# Reading a nanobody's interface with a type VI secretion-associated protein

We begin with a nanobody modelled against a bacterial type VI secretion-associated protein of the BMA_A0400 family. It sits with all three CDR loops and part of its framework against the target.

The target, possibly one domain of the full protein: MHEAPGWYGKLGALGDFASRRLPHAQVQALDHWLASVMSISQSELGGAWLDHYLRAPLWRYAWAPGVVDNQWWFGVLMPSCDSVGRYFPLLLAQPRAQAPQDRLALNHLELWWRHLAEAALATLAERATLDEFEQALAEAPPWPTPASANPPLARSSRNRITGRPCEEQPLGPRTDLADWLGHRAAQALLQQLGGHSLWWPFELGRSTPPIRLLQGLPDGAEFGALLGHAD

The starting nanobody: QVQLQESGGGLVQAGGSLRLSCAASGYTGSFDLMGWYRQAPGKEREFVAAILANRIANYADSVKGRFTISRDNAKNTVYLQMNSLKPEDTAVYYCAAFNIALSGIDYWGQGTQVTVSS

Predicted complex (target, then binder):
Amino acid sequence: MHEAPGWYGKLGALGDFASRRLPHAQVQALDHWLASVMSISQSELGGAWLDHYLRAPLWRYAWAPGVVDNQWWFGVLMPSCDSVGRYFPLLLAQPRAQAPQDRLALNHLELWWRHLAEAALATLAERATLDEFEQALAEAPPWPTPASANPPLARSSRNRITGRPCEEQPLGPRTDLADWLGHRAAQALLQQLGGHSLWWPFELGRSTPPIRLLQGLPDGAEFGALLGHAD
Amino acid sequence: QVQLQESGGGLVQAGGSLRLSCAASGYTGSFDLMGWYRQAPGKEREFVAAILANRIANYADSVKGRFTISRDNAKNTVYLQMNSLKPEDTAVYYCAAFNIALSGIDYWGQGTQVTVSS
Repeated sequence: MHEAPGWYGKLGALGDFASRRLPHAQVQALDHWLASVMSISQSELGGAWLDHYLRAPLWRYAWAPGVVDNQWWFGVLMPSCDSVGRYFPLLLAQPRAQAPQDRLALNHLELWWRHLAEAALATLAERATLDEFEQALAEAPPWPTPASANPPLARSSRNRITGRPCEEQPLGPRTDLADWLGHRAAQALLQQLGGHSLWWPFELGRSTPPIRLLQGLPDGAEFGALLGHAD
Repeated sequence: QVQLQESGGGLVQAGGSLRLSCAASGYTGSFDLMGWYRQAPGKEREFVAAILANRIANYADSVKGRFTISRDNAKNTVYLQMNSLKPEDTAVYYCAAFNIALSGIDYWGQGTQVTVSS
């Protein structure tokens, strides 16, 4: 059994902000961030802002530890509004202690991201309800688990002639050098991602904004770029 | 196969009214967003109004209070009631329908001329 994703922001079915299954302190931080970048992007885009906002892509995100708190955060950001037409994003979120480290787990995570995006979009449909949204979140694909144990960890040894330290890591029976290098590269990358947020859009059949790797959460200009504004 | 067809354009005197309609054919679902854009000679196309499937309407500042957008989801049809028309409203008005779903495609009509004389 996996825990349903949390969320914060505005739904078309509700008249004001709401949140579920997210810690209060983190919701306050996210609210301050989103309010700021909404205000700044509105100022920068002026009369064009609404068209960009309404047509912006949905975004997958992954925030490494150090962005919001000491956990990873995964989810979706959607431009949204409440039942009286006041604009504010809907943020779907799942904190996790660790990020997936292999391609199979990442492929399963893509199913999870797509399910969340579809659930978010459905909140803008005619006669959408909060109960339907909560049910859709409860039906999200399970969080991916590692397929099997990774190859044995490297162990220290010493060169028999020089005494110099070395590192040995045996390959498993179904692991080749490319798999081993891929695993090592992923470990190194995840270690370097501390304090960074990764954003990539859902493809919408037209221009695709670039994948973004940012220090912390987007500032106002970076948020404008997520809406499709060119710098 | 999806086609958007605008109607209701024409010539009107300042202060007058027009109602634009746009029907989508060849689409079996409901669009996430339908809207109206306009382009005056020598200018870029600009946003006028849009309406979500849940009927929340959105307007450019230049038309708020004068224009009203509505939609009939069963007919995949969007309407623009334009009141208190000004010469500055003269443009070709384009209907648009958008799916912001993961595989959505933008659809545009061919446009209808609205001319507001002094």

Residues are numbered sequentially along each chain, not by an antibody scheme. Every structure and effect on binding here is a prediction model's presumably reasonable guess, and none is a measurement.

The binder's L33, Y37 and F47 gather around D51 and L54 on a target helix. CDR2 stretches from the target's Y87 and C81 across to its L124 and E126. CDR3 lies against target E118, L121 and F202, and its D106 forms salt bridges with target R55 and R206. We compare each candidate with the baseline, meaning the best design so far.

## CDR2 and the surface from target L54 to E126

Our first candidate is A53W. This CDR2 alanine only grazes target L124, A125 and E126. Predicted affinity decreases sharply. The variant has no reliable pose, so we can only infer that a bulky indole lacks room here. We keep the alanine.

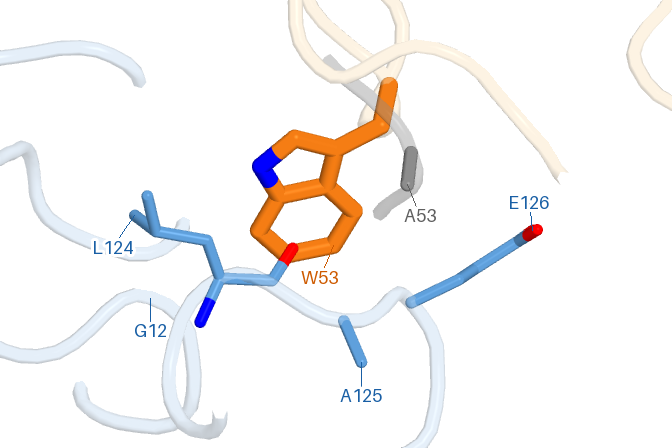
A53W beside target G12, L124, A125 and E126, with the old side chain gray, the new one orange and the target's residues blue. Each close-up shows one of several predicted models, with close polar atoms joined by dashes; the text counts only contacts that most of the models share.

Next is N58H, where the asparagine rests against target L54 and Y87 and hydrogen-bonds to that tyrosine. Computed binding goes up, and this becomes the baseline. Histidine keeps those interactions and also reaches target C81. Its ring probably offers more packing surface while remaining a hydrogen-bond partner. The gain comes even though binder L102 leaves target F202 and binder D106 loses its salt bridge to target R206.

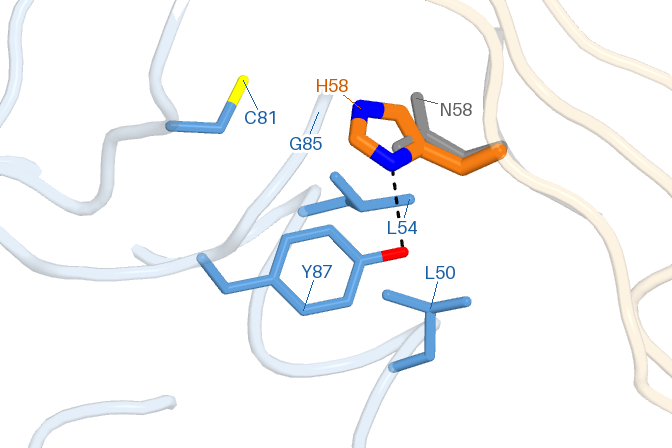
N58H among target L50, L54, C81, G85 and Y87.

Now take N54I together with L102Y in CDR3. In the baseline, the asparagine makes only glancing contact with target G12 and the stretch from T123 to E126, and the leucine just brushes target L204. Predicted affinity is higher, so both edits carry forward. Binder I54 settles against target G12, L124 and A125, with a main-chain hydrogen bond to L124. Binder Y102 leans on target L204, and binder I56 picks up target G12. Either edit could be supplying useful nonpolar surface, and we cannot divide the credit.

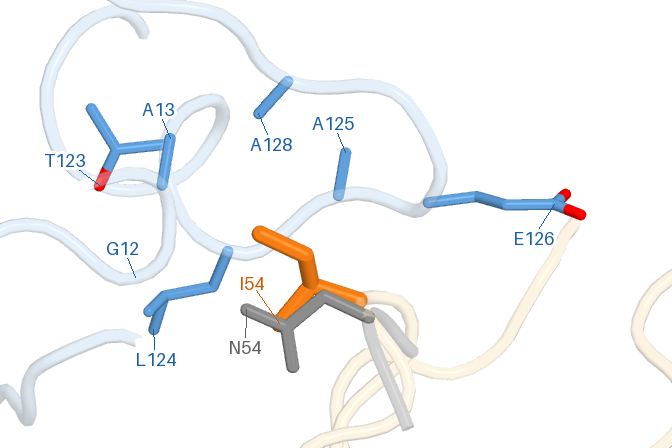
N54I near target G12, L124, A125 and E126.

What about L52F, at a leucine that touches target L124? The edit is expected to help, and it joins the baseline. Phenylalanine holds on to target L124 and adds L54 and C81, which suggests that the larger ring spans a hydrophobic patch that leucine only partly covers.

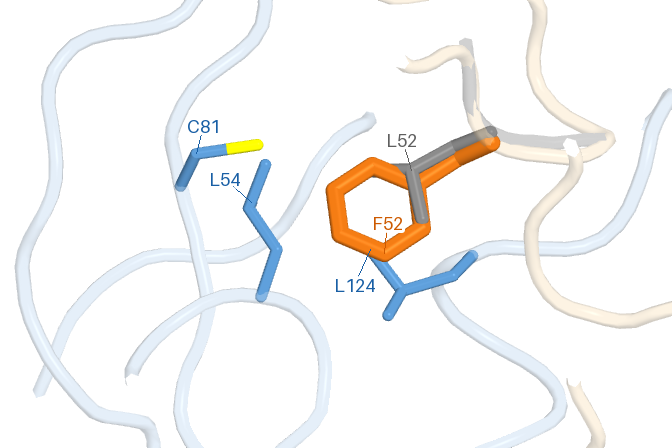
L52F with target L54, C81 and L124.

## The patch at target G12, C81 and S83

The next candidate pairs L33I in CDR1 with I56R in CDR2. The leucine contacts target L54, while the isoleucine lies against target G12, C81 and S83. Computed binding goes down steeply, and we take neither edit. The variant cannot be placed with confidence. A long, charged arginine may suit this uncharged patch poorly, but the altered branching at binder position 33 could also be responsible.

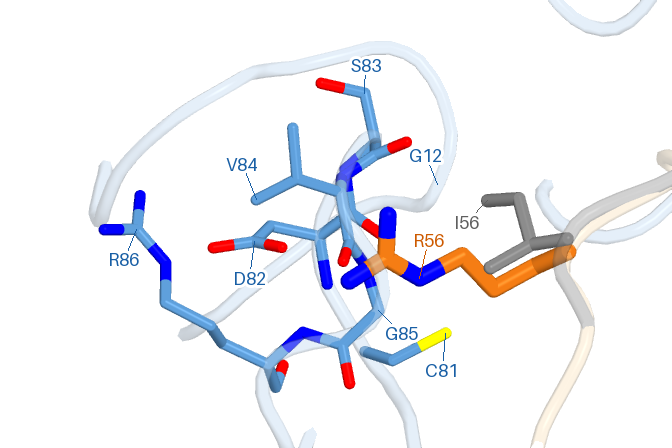
I56R, drawn on the baseline's pose, near target G12 and C81 through R86.

Consider I56Y with D106L. Binder I56 sits on that same patch, and D106 forms a salt bridge with target R55. Predicted affinity is far lower, so the baseline stands. Again there is no dependable pose to inspect. Leucine cannot make the salt bridge, and tyrosine may be too large for the isoleucine's place; either could account for the result.

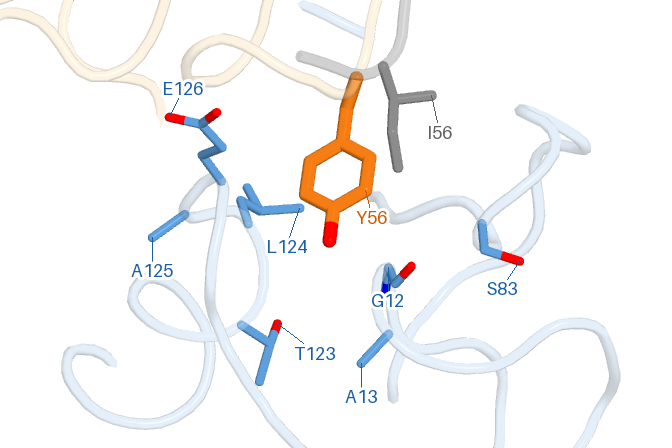
I56Y with target G12, S83 and T123 through E126.

Then we have I56L with F98Y, changing the isoleucine on target G12, C81 and S83 and a CDR3 phenylalanine that lies against target R55. The pair is expected to hurt a great deal and is set aside. Yet leucine touches the same residues, and tyrosine keeps the R55 contact while adding a hydrogen bond to its backbone. Binder H58 does lose a contact with target G85, but the contacts hardly explain so large a drop.

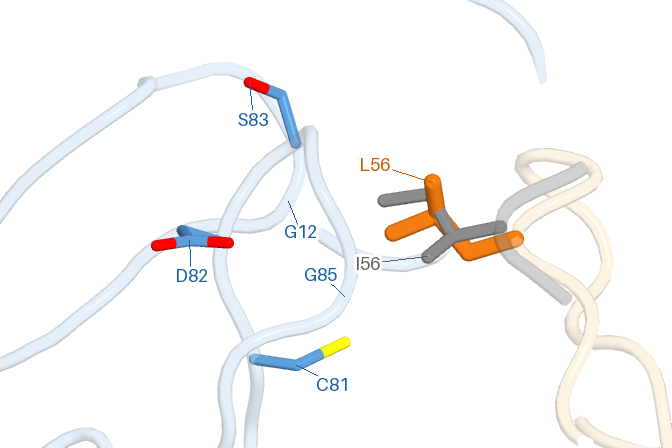
I56L against target G12, C81, D82, S83 and G85.

I56T comes alone, altering only the side chain on target G12, C81 and S83. Predicted affinity decreases greatly, and isoleucine stays. Threonine merely skims the target from C81 to G85, although binder I54 gains a contact with target E126. Threonine is branched like isoleucine but smaller and polar, so the likely cost is lost hydrophobic packing.

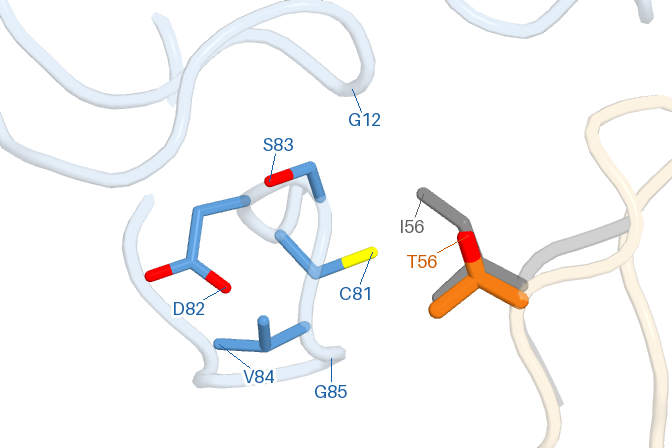
I56T beside target G12 and C81 through G85.

## CDR3 and the target's helices

Now comes A57P in CDR2 with A101F in CDR3. A57 has no consistent contact with the target, and A101 touches target L121. Predicted affinity increases, and both edits enter the baseline. The phenylalanine reaches target A117, E118, L121 and F202, while the proline still has no regular partner. Binder D32 gains target L121; binder F52, H58 and S103 lose target C81, G85 and P57, respectively. The broad aromatic contact is the tempting explanation, but proline could contribute by stiffening CDR2.

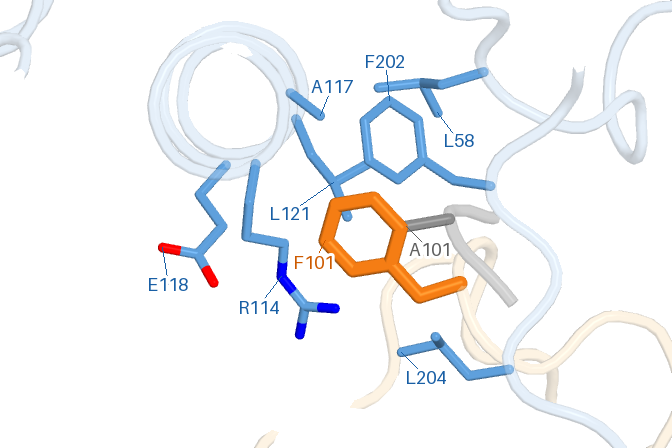
A101F among target A117, E118, L121, F202 and their neighbours.

With F98Q, we replace the ring that rests on target R55. Computed binding goes down a long way, so we keep phenylalanine. Glutamine still contacts that arginine and hydrogen-bonds to its backbone, as tyrosine does in the earlier pair. The contacts alone do not explain this. Perhaps the site prefers a wholly nonpolar ring, with a new hydrogen bond failing to repay the cost of stripping water from a polar group.

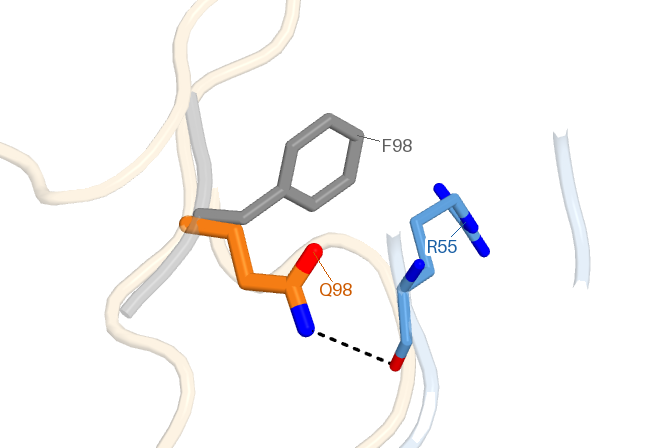
F98Q next to target R55.

Take F101Q and Y102I together. The phenylalanine covers target A117, E118, L121 and F202, and the tyrosine meets target L204. Predicted affinity is lower, and both rings remain in the baseline. Glutamine retains only target L121, and isoleucine scarcely reaches L204, though binder F52 regains target C81. Reduced aromatic packing probably explains the decline, but we cannot say which ring matters more.

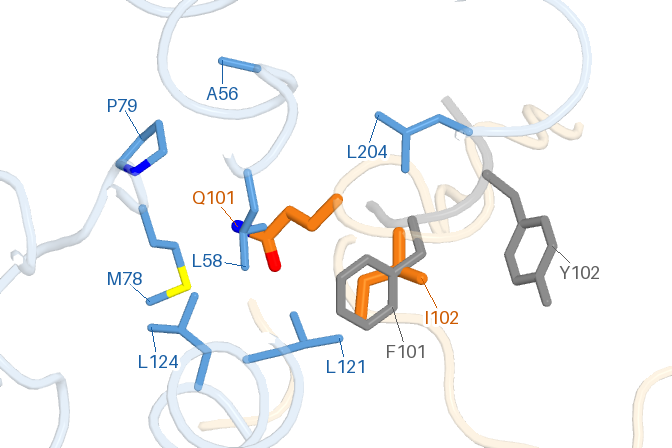
F101Q and Y102I with target residues including L58, L121, L124 and L204.

## Around target Y87, P57 and E126

H58V replaces the histidine that contacts target L54, C81 and Y87 and hydrogen-bonds to Y87. This edit is expected to hurt badly, so histidine stays. Valine touches target L50, L54 and Y87, but the hydrogen bond and the C81 contact are gone. Elsewhere, binder F52 regains target C81 and binder D32 loses target L121. Asparagine and histidine both bond to Y87, which suggests that nonpolar contact alone is insufficient here.

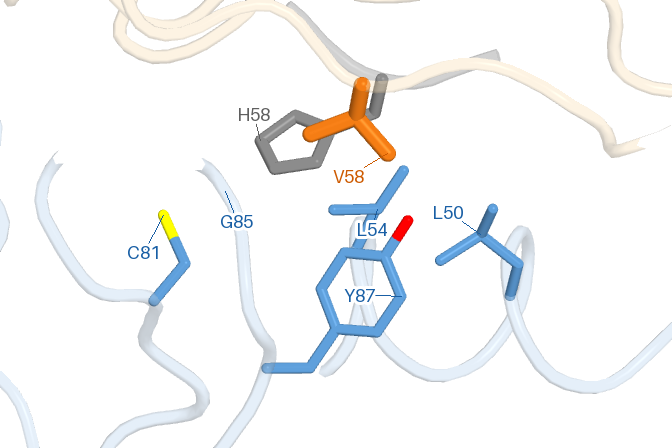
H58V among target L50, L54, C81, G85 and Y87.

In CDR3, S103R changes a serine that only brushes target E203. Predicted affinity is about the same, and the baseline keeps serine. Arginine lies against target P57 and hydrogen-bonds to the backbone of target R55. The cost of ordering a long, flexible side chain may cancel what those contacts offer.

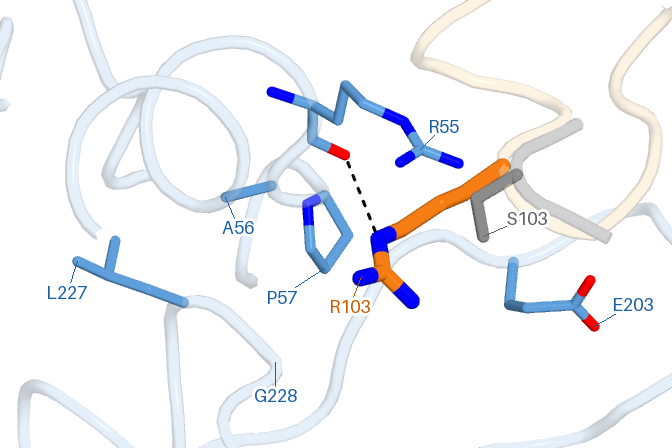
S103R near target R55, A56, P57 and E203.

Next, R55N accompanies I56L. The binder's own R55 rests against target E126 and forms a salt bridge with it, while I56 occupies the patch at target G12, C81 and S83. Computed binding goes down, and neither edit is kept. Asparagine finds no lasting contact, and leucine holds G12 and S83 but loses C81. Both losses plausibly matter, though neither edit is tested alone.

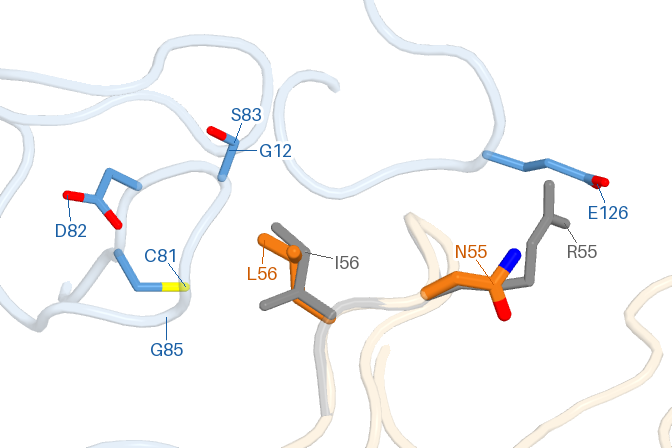
R55N and I56L with target G12, C81, S83 and E126.

Now consider I54L with Y59L. Binder I54 contacts target G12, L124 and A125, with its main-chain bond to L124, while Y59 just grazes target L50. Predicted affinity is much lower, and the baseline holds. The leucine at binder position 54 keeps all those interactions and adds target E126, and the one at 59 still grazes L50. The contacts leave this result unexplained.

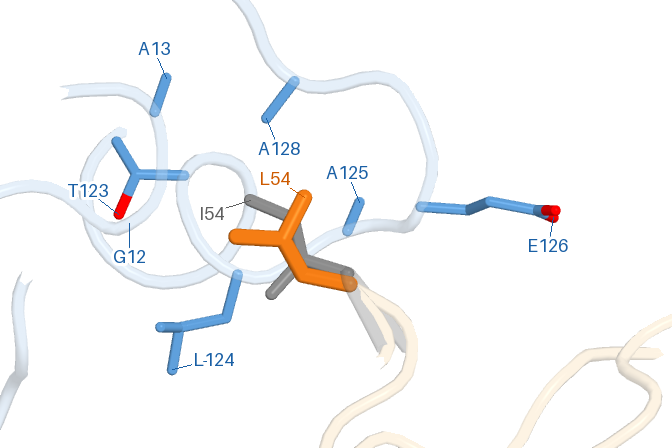
I54L beside target G12, L124, A125 and E126.

## The interface as a whole

The best design carries L52F, N54I, A57P, N58H, A101F and L102Y, and its predicted affinity is far higher than that of the starting nanobody.

Here is its sequence: QVQLQESGGGLVQAGGSLRLSCAASGYTGSFDLMGWYRQAPGKEREFVAAIFAIRIPHYADSVKGRFTISRDNAKNTVYLQMNSLKPEDTAVYYCAAFNIFYSGIDYWGQGTQVTVSS

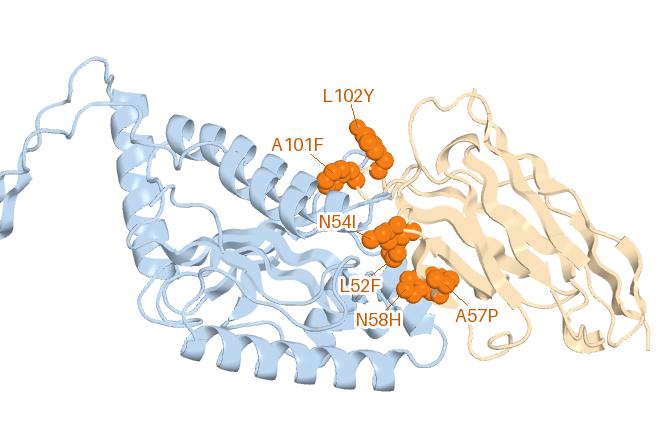
The whole final complex, with the target pale blue, the binder pale orange and the side chains that differ from the start as orange spheres.

So what does this target want? In CDR2, the predictions favor an aromatic ring at 52 spanning target L54 and L124, isoleucine at 56 against target G12, C81 and S83, and histidine at 58 to combine packing with a hydrogen bond to target Y87. In CDR3, they favor phenylalanine at 98 against target R55.

On the weaker evidence of paired edits, they also favor isoleucine at binder position 54, aromatic rings at 101 and 102 facing target L121, F202 and L204, and keeping the salt bridges from binder R55 to target E126 and from binder D106 to target R55.

They argue against tryptophan at binder position 53, a small polar residue at 56, valine at 58 and glutamine at 98. They also urge caution with edits that look conservative or add a hydrogen bond, since predicted affinity can decrease even when the contacts appear intact.